# Designing a nanobody against a plasmid stabilization protein

The target is a plasmid stabilization protein from Alphaproteobacteria.

Target sequence: MIVAFSPRSARDLEALADYIARDNPQRALSFIAELRDACMGLAEFPDRFPLSRVGREGTRQRIFGQYAIIYRVEGQTVRILQVIHAARLA

Starting nanobody, numbered sequentially along the chain: QVQLVESGGGLVQAGGSLRLSCAASGRTAIRIIWGWFRQAPGKEREFVAAILWSNGRTYYADSVKGRFTISRDNAKNTVYLQMNSLKPEDTAVYYCAAVAFFPSSSGDLIFEVYWGQGTQVTVSS

Here is the predicted structure of the unmutated complex.
Amino acid sequence: MIVAFSPRSARDLEALADYIARDNPQRALSFIAELRDACMGLAEFPDRFPLSRVGREGTRQRIFGQYAIIYRVEGQTVRILQVIHAARLA
Amino acid sequence: QVQLVESGGGLVQAGGSLRLSCAASGRTAIRIIWGWFRQAPGKEREFVAAILWSNGRTYYADSVKGRFTISRDNAKNTVYLQMNSLKPEDTAVYYCAAVAFFPSSSGDLIFEVYWGQGTQVTVSS
């Protein structure tokens, strides 16, 4: 399976990198790299994480640190739709 | 499909200056953050400087603040590292790295991290 990113998720990642880098630029790069690995890992067993209340029916969520990766499985593609603060899922 | 090519390294005396360049070639990207890292022999790679592409904010390791300046040229798809007041401790291979998204045929984006091959900087006492 292929992991692809929506334009919204790329904007979310830009904002996240900026937010973290203001206080800890070295951690911003490491966290973005870790987050990418978590997203890419969804190519394997993508149905193992819960369905989400965010987005269309069939959208799933993976918690990573303080953030949630919001995604869908569409054919042979795992599409990353958003990256949001996990508190927004409560 | 995208290459990062560093240039500008070399041998310089302590107190001298060098300017490193990192040019990206290939397809157009949505750039997020570009930066410089360095690795001395037998040591772990360490962060040097970074620039956020969307707003131009810059960040530096404490060891280089006030001496090094990162900048960008959007038209040339290039970042620079101006290194002033060089010390022997700055001797290392300097790597450019970029975090970027690239368009795909589906209209989605591909998230990639790219590294250059490195350029040697040697500061003699």

Every structure and binding outcome here is a computed prediction, and none comes from a laboratory measurement.

## 1. N55T, R57N and Y59E

Do N55T, R57N and Y59E leave the target bound more firmly than the starting design does? No, less firmly in the prediction, so the start remains the incumbent, the design to beat.

Originally, these CDR2 residues sit along a target helix: Asn55 and Arg57 form a hydrogen bond and a salt bridge with target Asp18, while Tyr59 covers target Ala21, Arg22 and Pro25. The variant cannot be placed reliably, but removing a positive charge and adding a negative one near that aspartate plausibly hurts.

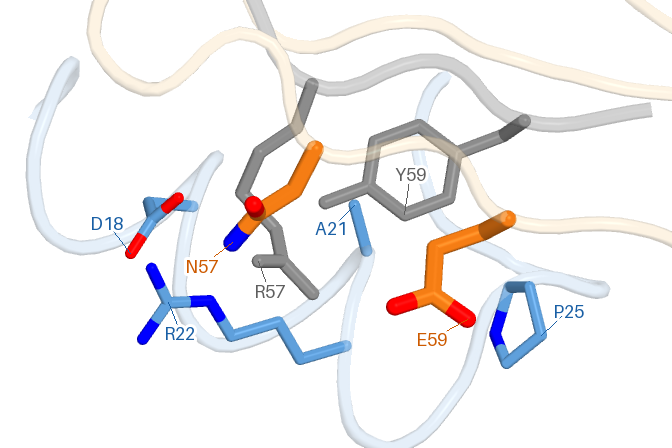
Y59E and R57N near target Asp18, Ala21, Arg22 and Pro25, with old side chains gray, new ones orange and target residues blue. Only one of the repeated predictions is pictured each time, with dashes for its possible hydrogen bonds; the description keeps to bonds found in a majority of the models.

## 2. S54R and F111L

Judge the variant with S54R and F111L: does binding drop? No, predicted binding climbs, and both swaps carry forward.

In CDR2, Ser54 only grazes target Glu14, whereas the longer, positive Arg54 forms a salt bridge with it. In CDR3, Leu111 gives up the ring's contacts with target Leu13 and Ile32 but stays against Phe5 and Arg36, and binder Ile110 now meets target Ala4. The new charge pair may help, though neither swap is tested alone.

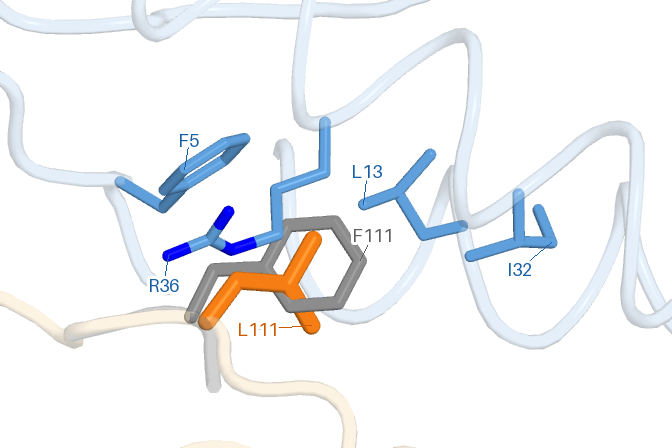
F111L among target Phe5, Leu13, Ile32 and Arg36.

## 3. N55S, D108N and E112D

Which word fits binding with N55S, D108N and E112D: stronger or weaker? Weaker, as modelled, and the incumbent stays.

Binder Ser55 loses the hydrogen bond to target Asp18, and neutral Asn108 in CDR3 reduces a salt bridge with target Arg79 to a hydrogen bond. Binder Asp112 still pairs with target Arg36, so the other two changes look like the likelier cost.

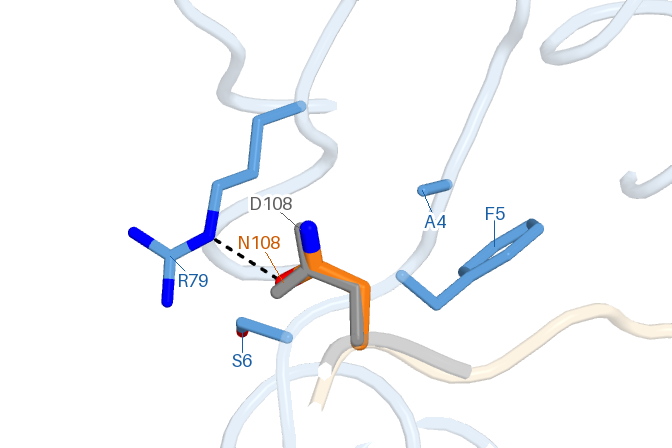
D108N beside target Ala4, Phe5, Ser6 and Arg79.

## 4. I33P and L52A

What is the expected effect of I33P and L52A? They are expected to diminish binding greatly, and neither is kept.

In the incumbent, Ile33 of CDR1 brushes target Ala28, and Leu52 of CDR2 rests on target Asp18. No dependable arrangement emerges for the variant. Proline may distort the binder's backbone, and alanine may be too short to replace the leucine's packing.

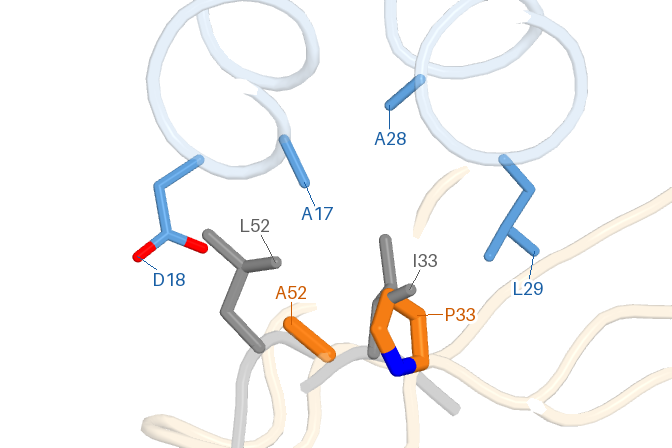
L52A and I33P near target Ala17, Asp18, Ala28 and Leu29.

## 5. F101L, L109I and I110R

Give a verdict on F101L, L109I and I110R: tighter, looser or the same? Looser, by prediction, so the incumbent stands.

All three lie in CDR3. Binder Phe101 touches target Phe5, Ala10 and Leu13, but in this variant Leu101 reaches only Ala10. Binder Ile109 preserves a backbone hydrogen bond with target Phe5 and adds contact with Pro7, while binder Arg110 lets go of target Ala4. The loop's nonpolar fit seems poorer overall, with no single swap clearly responsible.

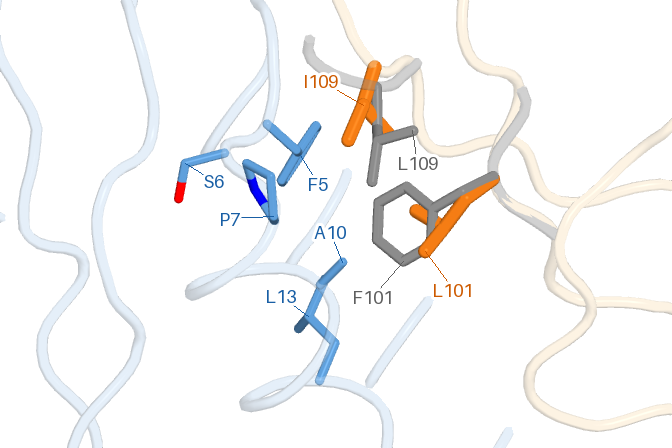
L109I and F101L against target Phe5, Pro7, Ala10 and Leu13.

## 6. L52W and L111N

Is the target held more firmly with L52W and L111N than by the incumbent? No, the computed hold is less firm.

The large Trp52 spreads over target Glu14, Ala17, Asp18 and Ala21, and polar Asn111 stays beside target Phe5 and Arg36. However, binder Phe101 leaves target Leu13, and binder Glu112 loses its salt bridge to target Arg36. The extra CDR2 contact apparently fails to make up for an unsettled CDR3.

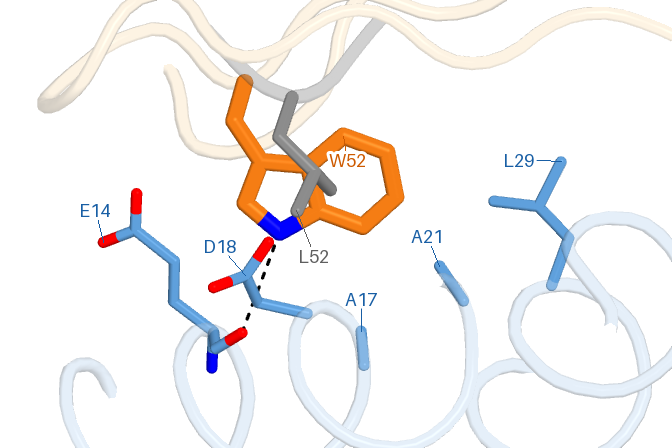
L52W beside target Glu14, Ala17, Asp18 and Ala21.

## 7. R31F and E112D

Does binding drop with R31F and E112D? No, it is predicted to hold about steady, and the incumbent is retained.

Arg31 in CDR1 hardly reaches target Glu14, and Phe31 finds no lasting contact. Binder Asp112, one carbon shorter than glutamate, keeps the salt bridge to target Arg36. So little changes at the interface that a similar outcome makes sense.

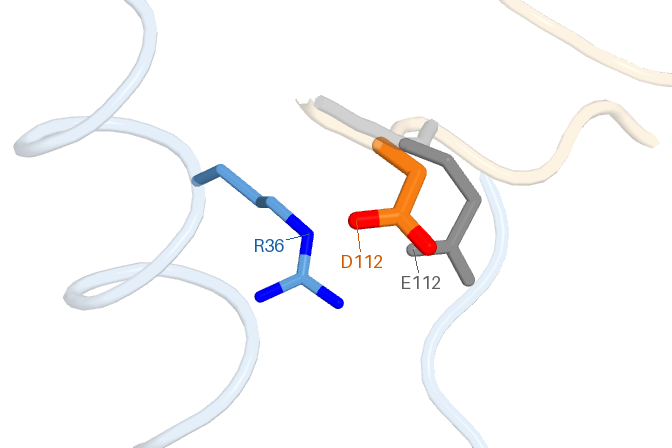
E112D facing target Arg36.

## 8. L52G, D108N and E112D

Stronger or weaker: which describes binding with L52G, D108N and E112D? Much weaker, according to the prediction.

With no side chain, binder Gly52 loses the packing on target Asp18. Binder Asn108 again makes a hydrogen bond instead of a salt bridge to target Arg79, and Asp112 keeps its charge pair. Variant 3 shares those two swaps and suffers less, which points to the missing Leu52 as the additional cost.

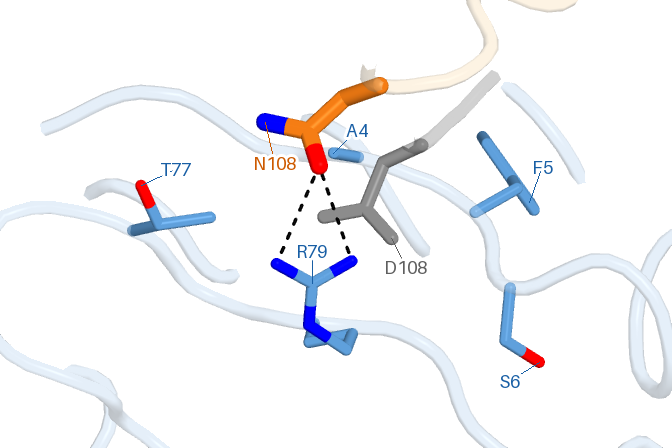
D108N near target Ala4, Phe5, Thr77 and Arg79.

## 9. I33L and F101G

In short, what should I33L and F101G do to binding? They are expected to diminish it, so both are set aside.

Binder Leu33 gains contact with target Leu29, but Gly101 abandons the target patch of Phe5, Ala10 and Leu13. Binder Leu109 and Leu111 also lose packing, on target Phe5 and Arg36 respectively. Glycine probably leaves a nonpolar gap and makes CDR3 more flexible.

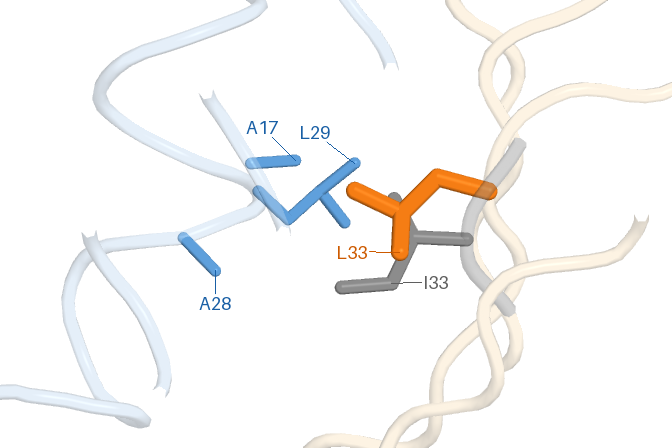
I33L beside target Ala17, Ala28 and Leu29.

## 10. I32L and F101I

Is binding tighter, looser or the same with I32L and F101I? Looser, as computed.

Leu32 in CDR1 keeps the contact with target Glu14, but binder Ile101 merely skims target Ala10, and the hydrogen bond from binder Asn55 to target Asp18 disappears. Isoleucine branches close to the backbone, a shape that may keep it from reaching target Phe5 and Leu13 even though it is nonpolar.

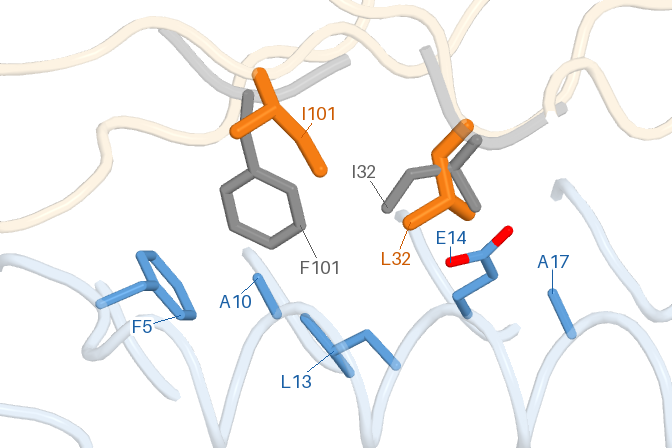
I32L and F101I near target Phe5, Ala10, Leu13 and Glu14.

## 11. D108G and V113W

Do D108G and V113W give a firmer grip than the incumbent has? No, the modelled grip is about as firm, and the variant is not adopted.

Binder Gly108 surrenders the salt bridge to target Arg79. Farther along CDR3, Trp113 retains valine's contact with target Ala33 and extends to target Leu29. Either the gain offsets the loss, or neither contact matters much.

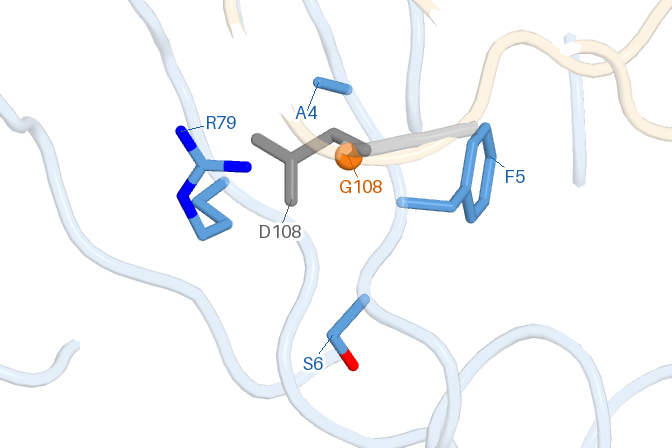
D108G beside target Ala4, Phe5, Ser6 and Arg79.

## 12. L52V, F101Y and I110M

Consider L52V, F101Y and I110M: does binding fall? Yes, it is predicted to fall sharply.

Binder Val52 still touches target Asp18, and Met110 still touches target Ala4. Binder Tyr101 keeps target Ala10 but loses Phe5 and Leu13. Its hydroxyl may suit that nonpolar patch poorly, although the shorter Val52 or more flexible Met110 could also contribute.

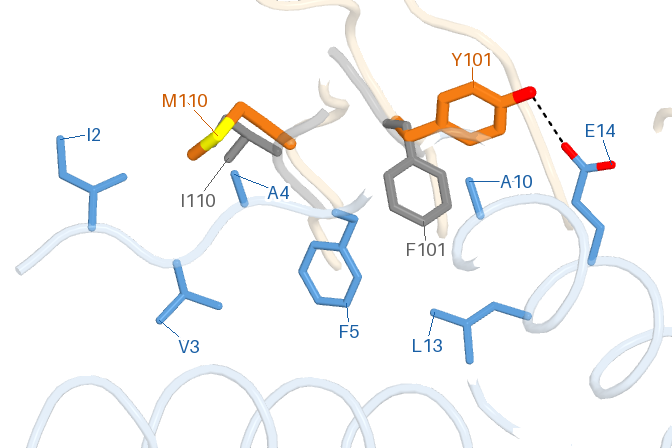
F101Y and I110M near target Ala4, Phe5, Ala10 and Leu13.

## 13. Y59E and D108K

Pick the word for binding with Y59E and D108K: stronger or weaker? The prediction is weaker.

Lacking the broad ring, binder Glu59 keeps target Pro25 but loses Ala21 and Arg22. Binder Lys108 lies against target Ala4 and Thr77 and, being positive, cannot pair with Arg79. The salt bridge from binder Arg54 to target Glu14 also goes, so the cost may be spread over both loops.

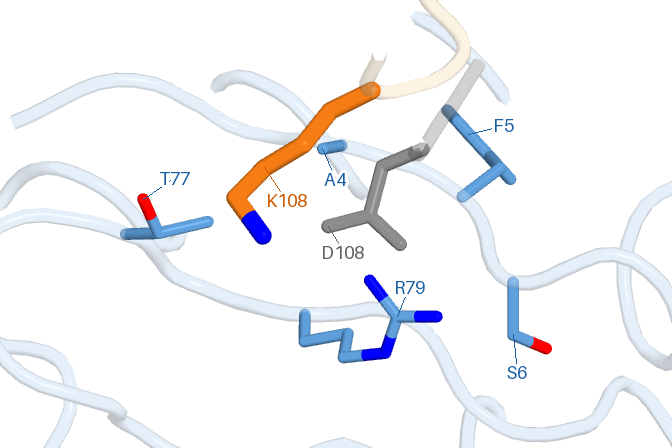
D108K among target Ala4, Phe5, Thr77 and Arg79.

## 14. L52F, Y59E and V113R

How are L52F, Y59E and V113R expected to affect binding? They are expected to reduce it, leaving the incumbent in place.

Binder Phe52 moves off target Asp18 toward Ala21, Pro25, Ala28 and Leu29. Binder Glu59 again loses target Ala21 and Arg22, and Arg113 scarcely meets target Ala33. The framework residues Phe37 and Phe47 lose their contacts with target Leu29 and Pro25 respectively, suggesting that the nanobody sits less snugly.

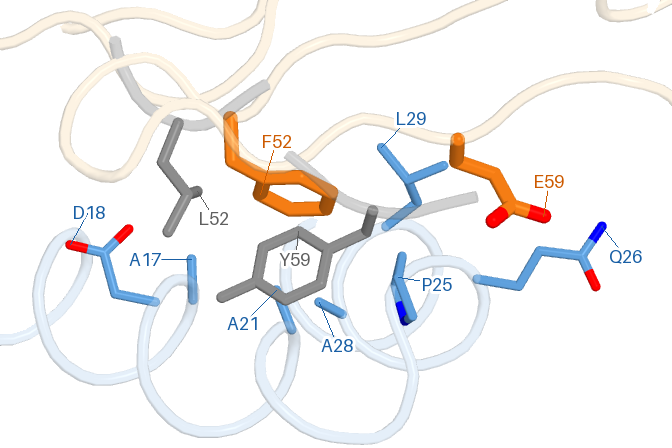
L52F and Y59E along target Asp18, Ala21, Pro25, Gln26 and Leu29.

## 15. F101L and D108G

What is the verdict on F101L and D108G: tighter, looser or unchanged? Tighter in the prediction, making this the new incumbent.

Here binder Leu101 covers target Phe5, Ala10 and Leu13, while Gly108 gives up the salt bridge to target Arg79. Binder Leu52, Val99 and Leu111 gain packing on target Ala17, Leu29 and Leu13 respectively. Each swap has appeared before, with other partners and no improvement, so context seems to matter. Perhaps glycine's flexibility lets CDR3 settle around the leucine.

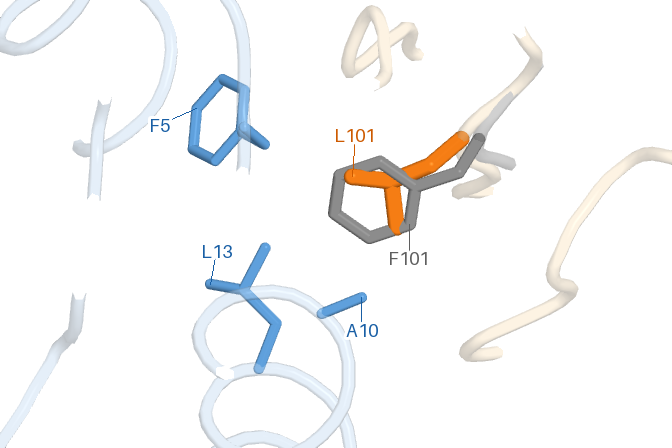
F101L against target Phe5, Ala10 and Leu13.

## 16. Y59M and L109W

Do Y59M and L109W bind the target more firmly than the incumbent does? No, far less firmly, as modelled.

Binder Met59 loses target Arg22, while Trp109 keeps both its backbone hydrogen bond and its packing with target Phe5. Elsewhere, binder Asn55, Leu101 and Leu111 part from target Asp18, Leu13 and Ile32 respectively. The bulky tryptophan may displace CDR3, but its effect cannot be separated from the loss of tyrosine.

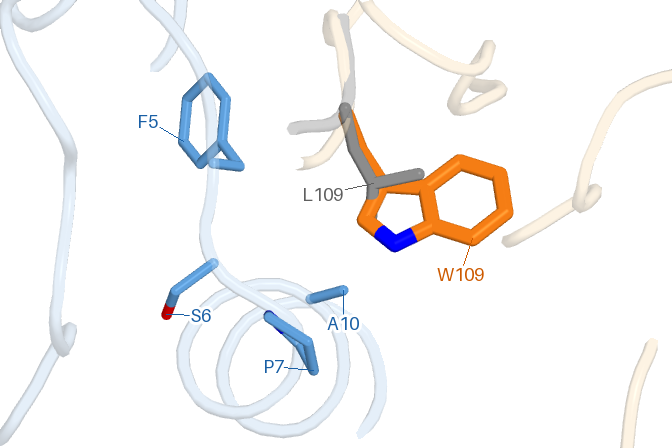
L109W beside target Phe5, Ser6, Pro7 and Ala10.

## 17. L109E and E112D

Judge L109E with E112D: does binding drop? Yes, computed binding drops steeply.

Binder Glu109 keeps the backbone hydrogen bond with target Phe5 but no longer packs against it, and binder Val99, Leu101 and Leu111 each lose a nonpolar contact. Binder Asp112 still pairs with target Arg36 and is tolerated in variant 7, so a charge placed beside the target's phenylalanine is the likelier cause.

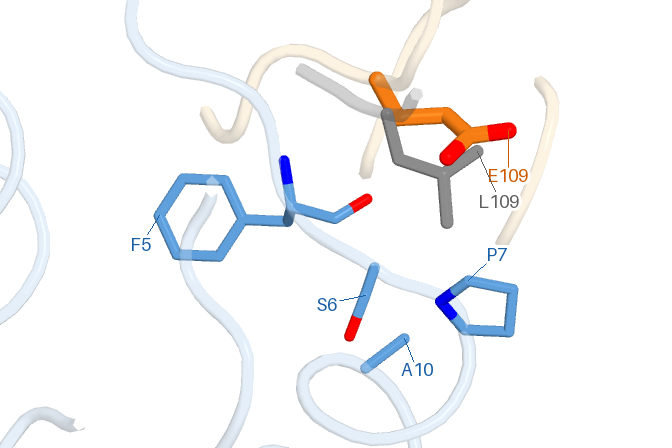
L109E near target Phe5, Ser6, Pro7 and Ala10.

## 18. I32V and L52F

Is binding stronger or weaker with I32V and L52F? Much weaker, by prediction, and neither swap is kept.

Binder Val32 stays on target Glu14, and Phe52 adds target Ala21 to the leucine's contacts. Yet binder Leu101 loses target Phe5 and Leu13, and binder Val99 loses target Leu29. As in variant 6, a large ring in CDR2 may win local contact at the expense of CDR3.

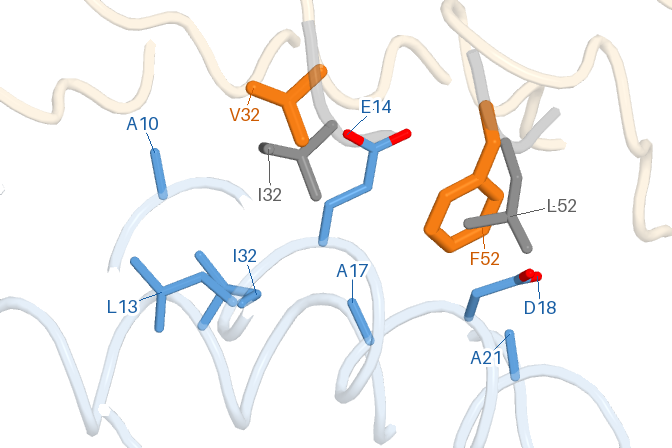
L52F and I32V along target Leu13, Glu14, Ala17, Asp18 and Ala21.

## 19. N55S, V99A and A100G

What effect is expected from N55S, V99A and A100G? They are expected to enhance binding, and all three carry forward.

Binder Ser55 hydrogen-bonds to target Glu14 in place of Asp18. In CDR3, Ala99 keeps target Ile32 but not Leu29, and position 100 has no stable contact before or after. Binder Ile30, Ile33 and Phe37 gain target Pro7, Ala17 and Gln26 respectively, although binder Arg54 loses its salt bridge. Smaller side chains may let CDR1 and the framework seat more closely, but no swap can be credited alone.

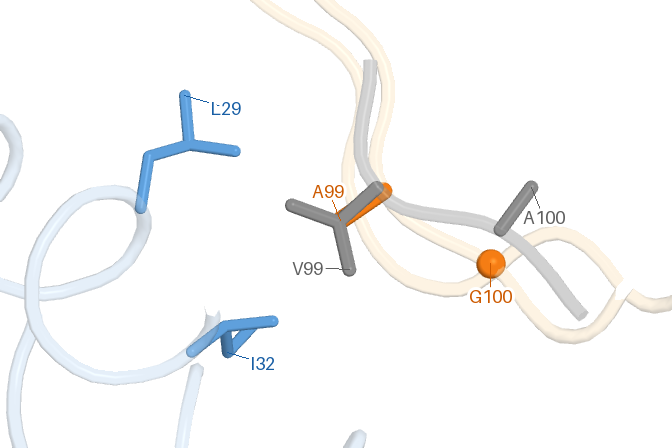
V99A and A100G near target Leu29 and Ile32.

## What this target wants from a binder

Variant 19 is the best design, with far better predicted binding than the start. It carries S54R, N55S, V99A, A100G, F101L, D108G and F111L.

Final sequence: QVQLVESGGGLVQAGGSLRLSCAASGRTAIRIIWGWFRQAPGKEREFVAAILWRSGRTYYADSVKGRFTISRDNAKNTVYLQMNSLKPEDTAVYYCAAAGLFPSSSGGLILEVYWGQGTQVTVSS

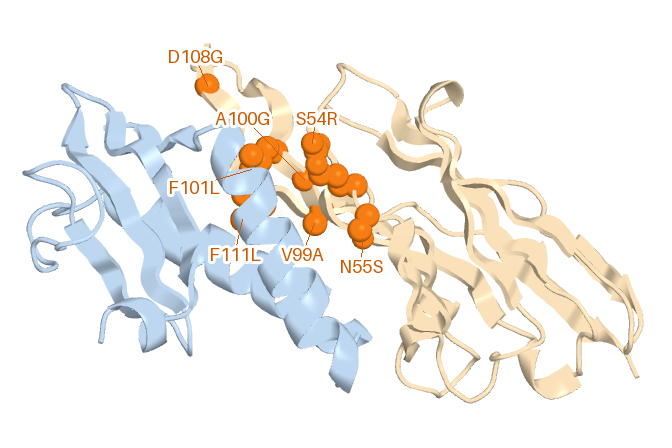
The whole final complex, with the target pale blue, the binder pale orange and side chains that differ from the start as orange spheres.

The predictions favor medium-sized nonpolar side chains in CDR3. Binder Leu101 and Leu111 together cover target Phe5, Ala10, Leu13 and Ile32, while binder Leu109 touches target Pro7 and bonds backbone to backbone with Phe5. An acidic residue at binder position 112 suits target Arg36, whereas the salt bridge to target Arg79 appears dispensable. Small residues at binder positions 99, 100 and 108 fare well in the final combination.

Along the target helices, the predictions favor keeping binder Leu52 over target Ala17 and Asp18, Arg57 paired with that aspartate, and the Tyr59 ring across target Ala21, Arg22 and Pro25. Binder Arg54 and Ser55 supply hydrogen bonds to target Glu14, and the CDR1 isoleucines and framework Phe37 and Phe47 add nonpolar packing.

The modelled results argue against shrinking or enlarging binder Leu52, replacing Tyr59, placing glycine, isoleucine or tyrosine at 101, or placing glutamate or tryptophan at 109. These are inferences from combined swaps, but they suggest that extra contact elsewhere seldom pays if CDR3 loses its fit on target Phe5 and Leu13.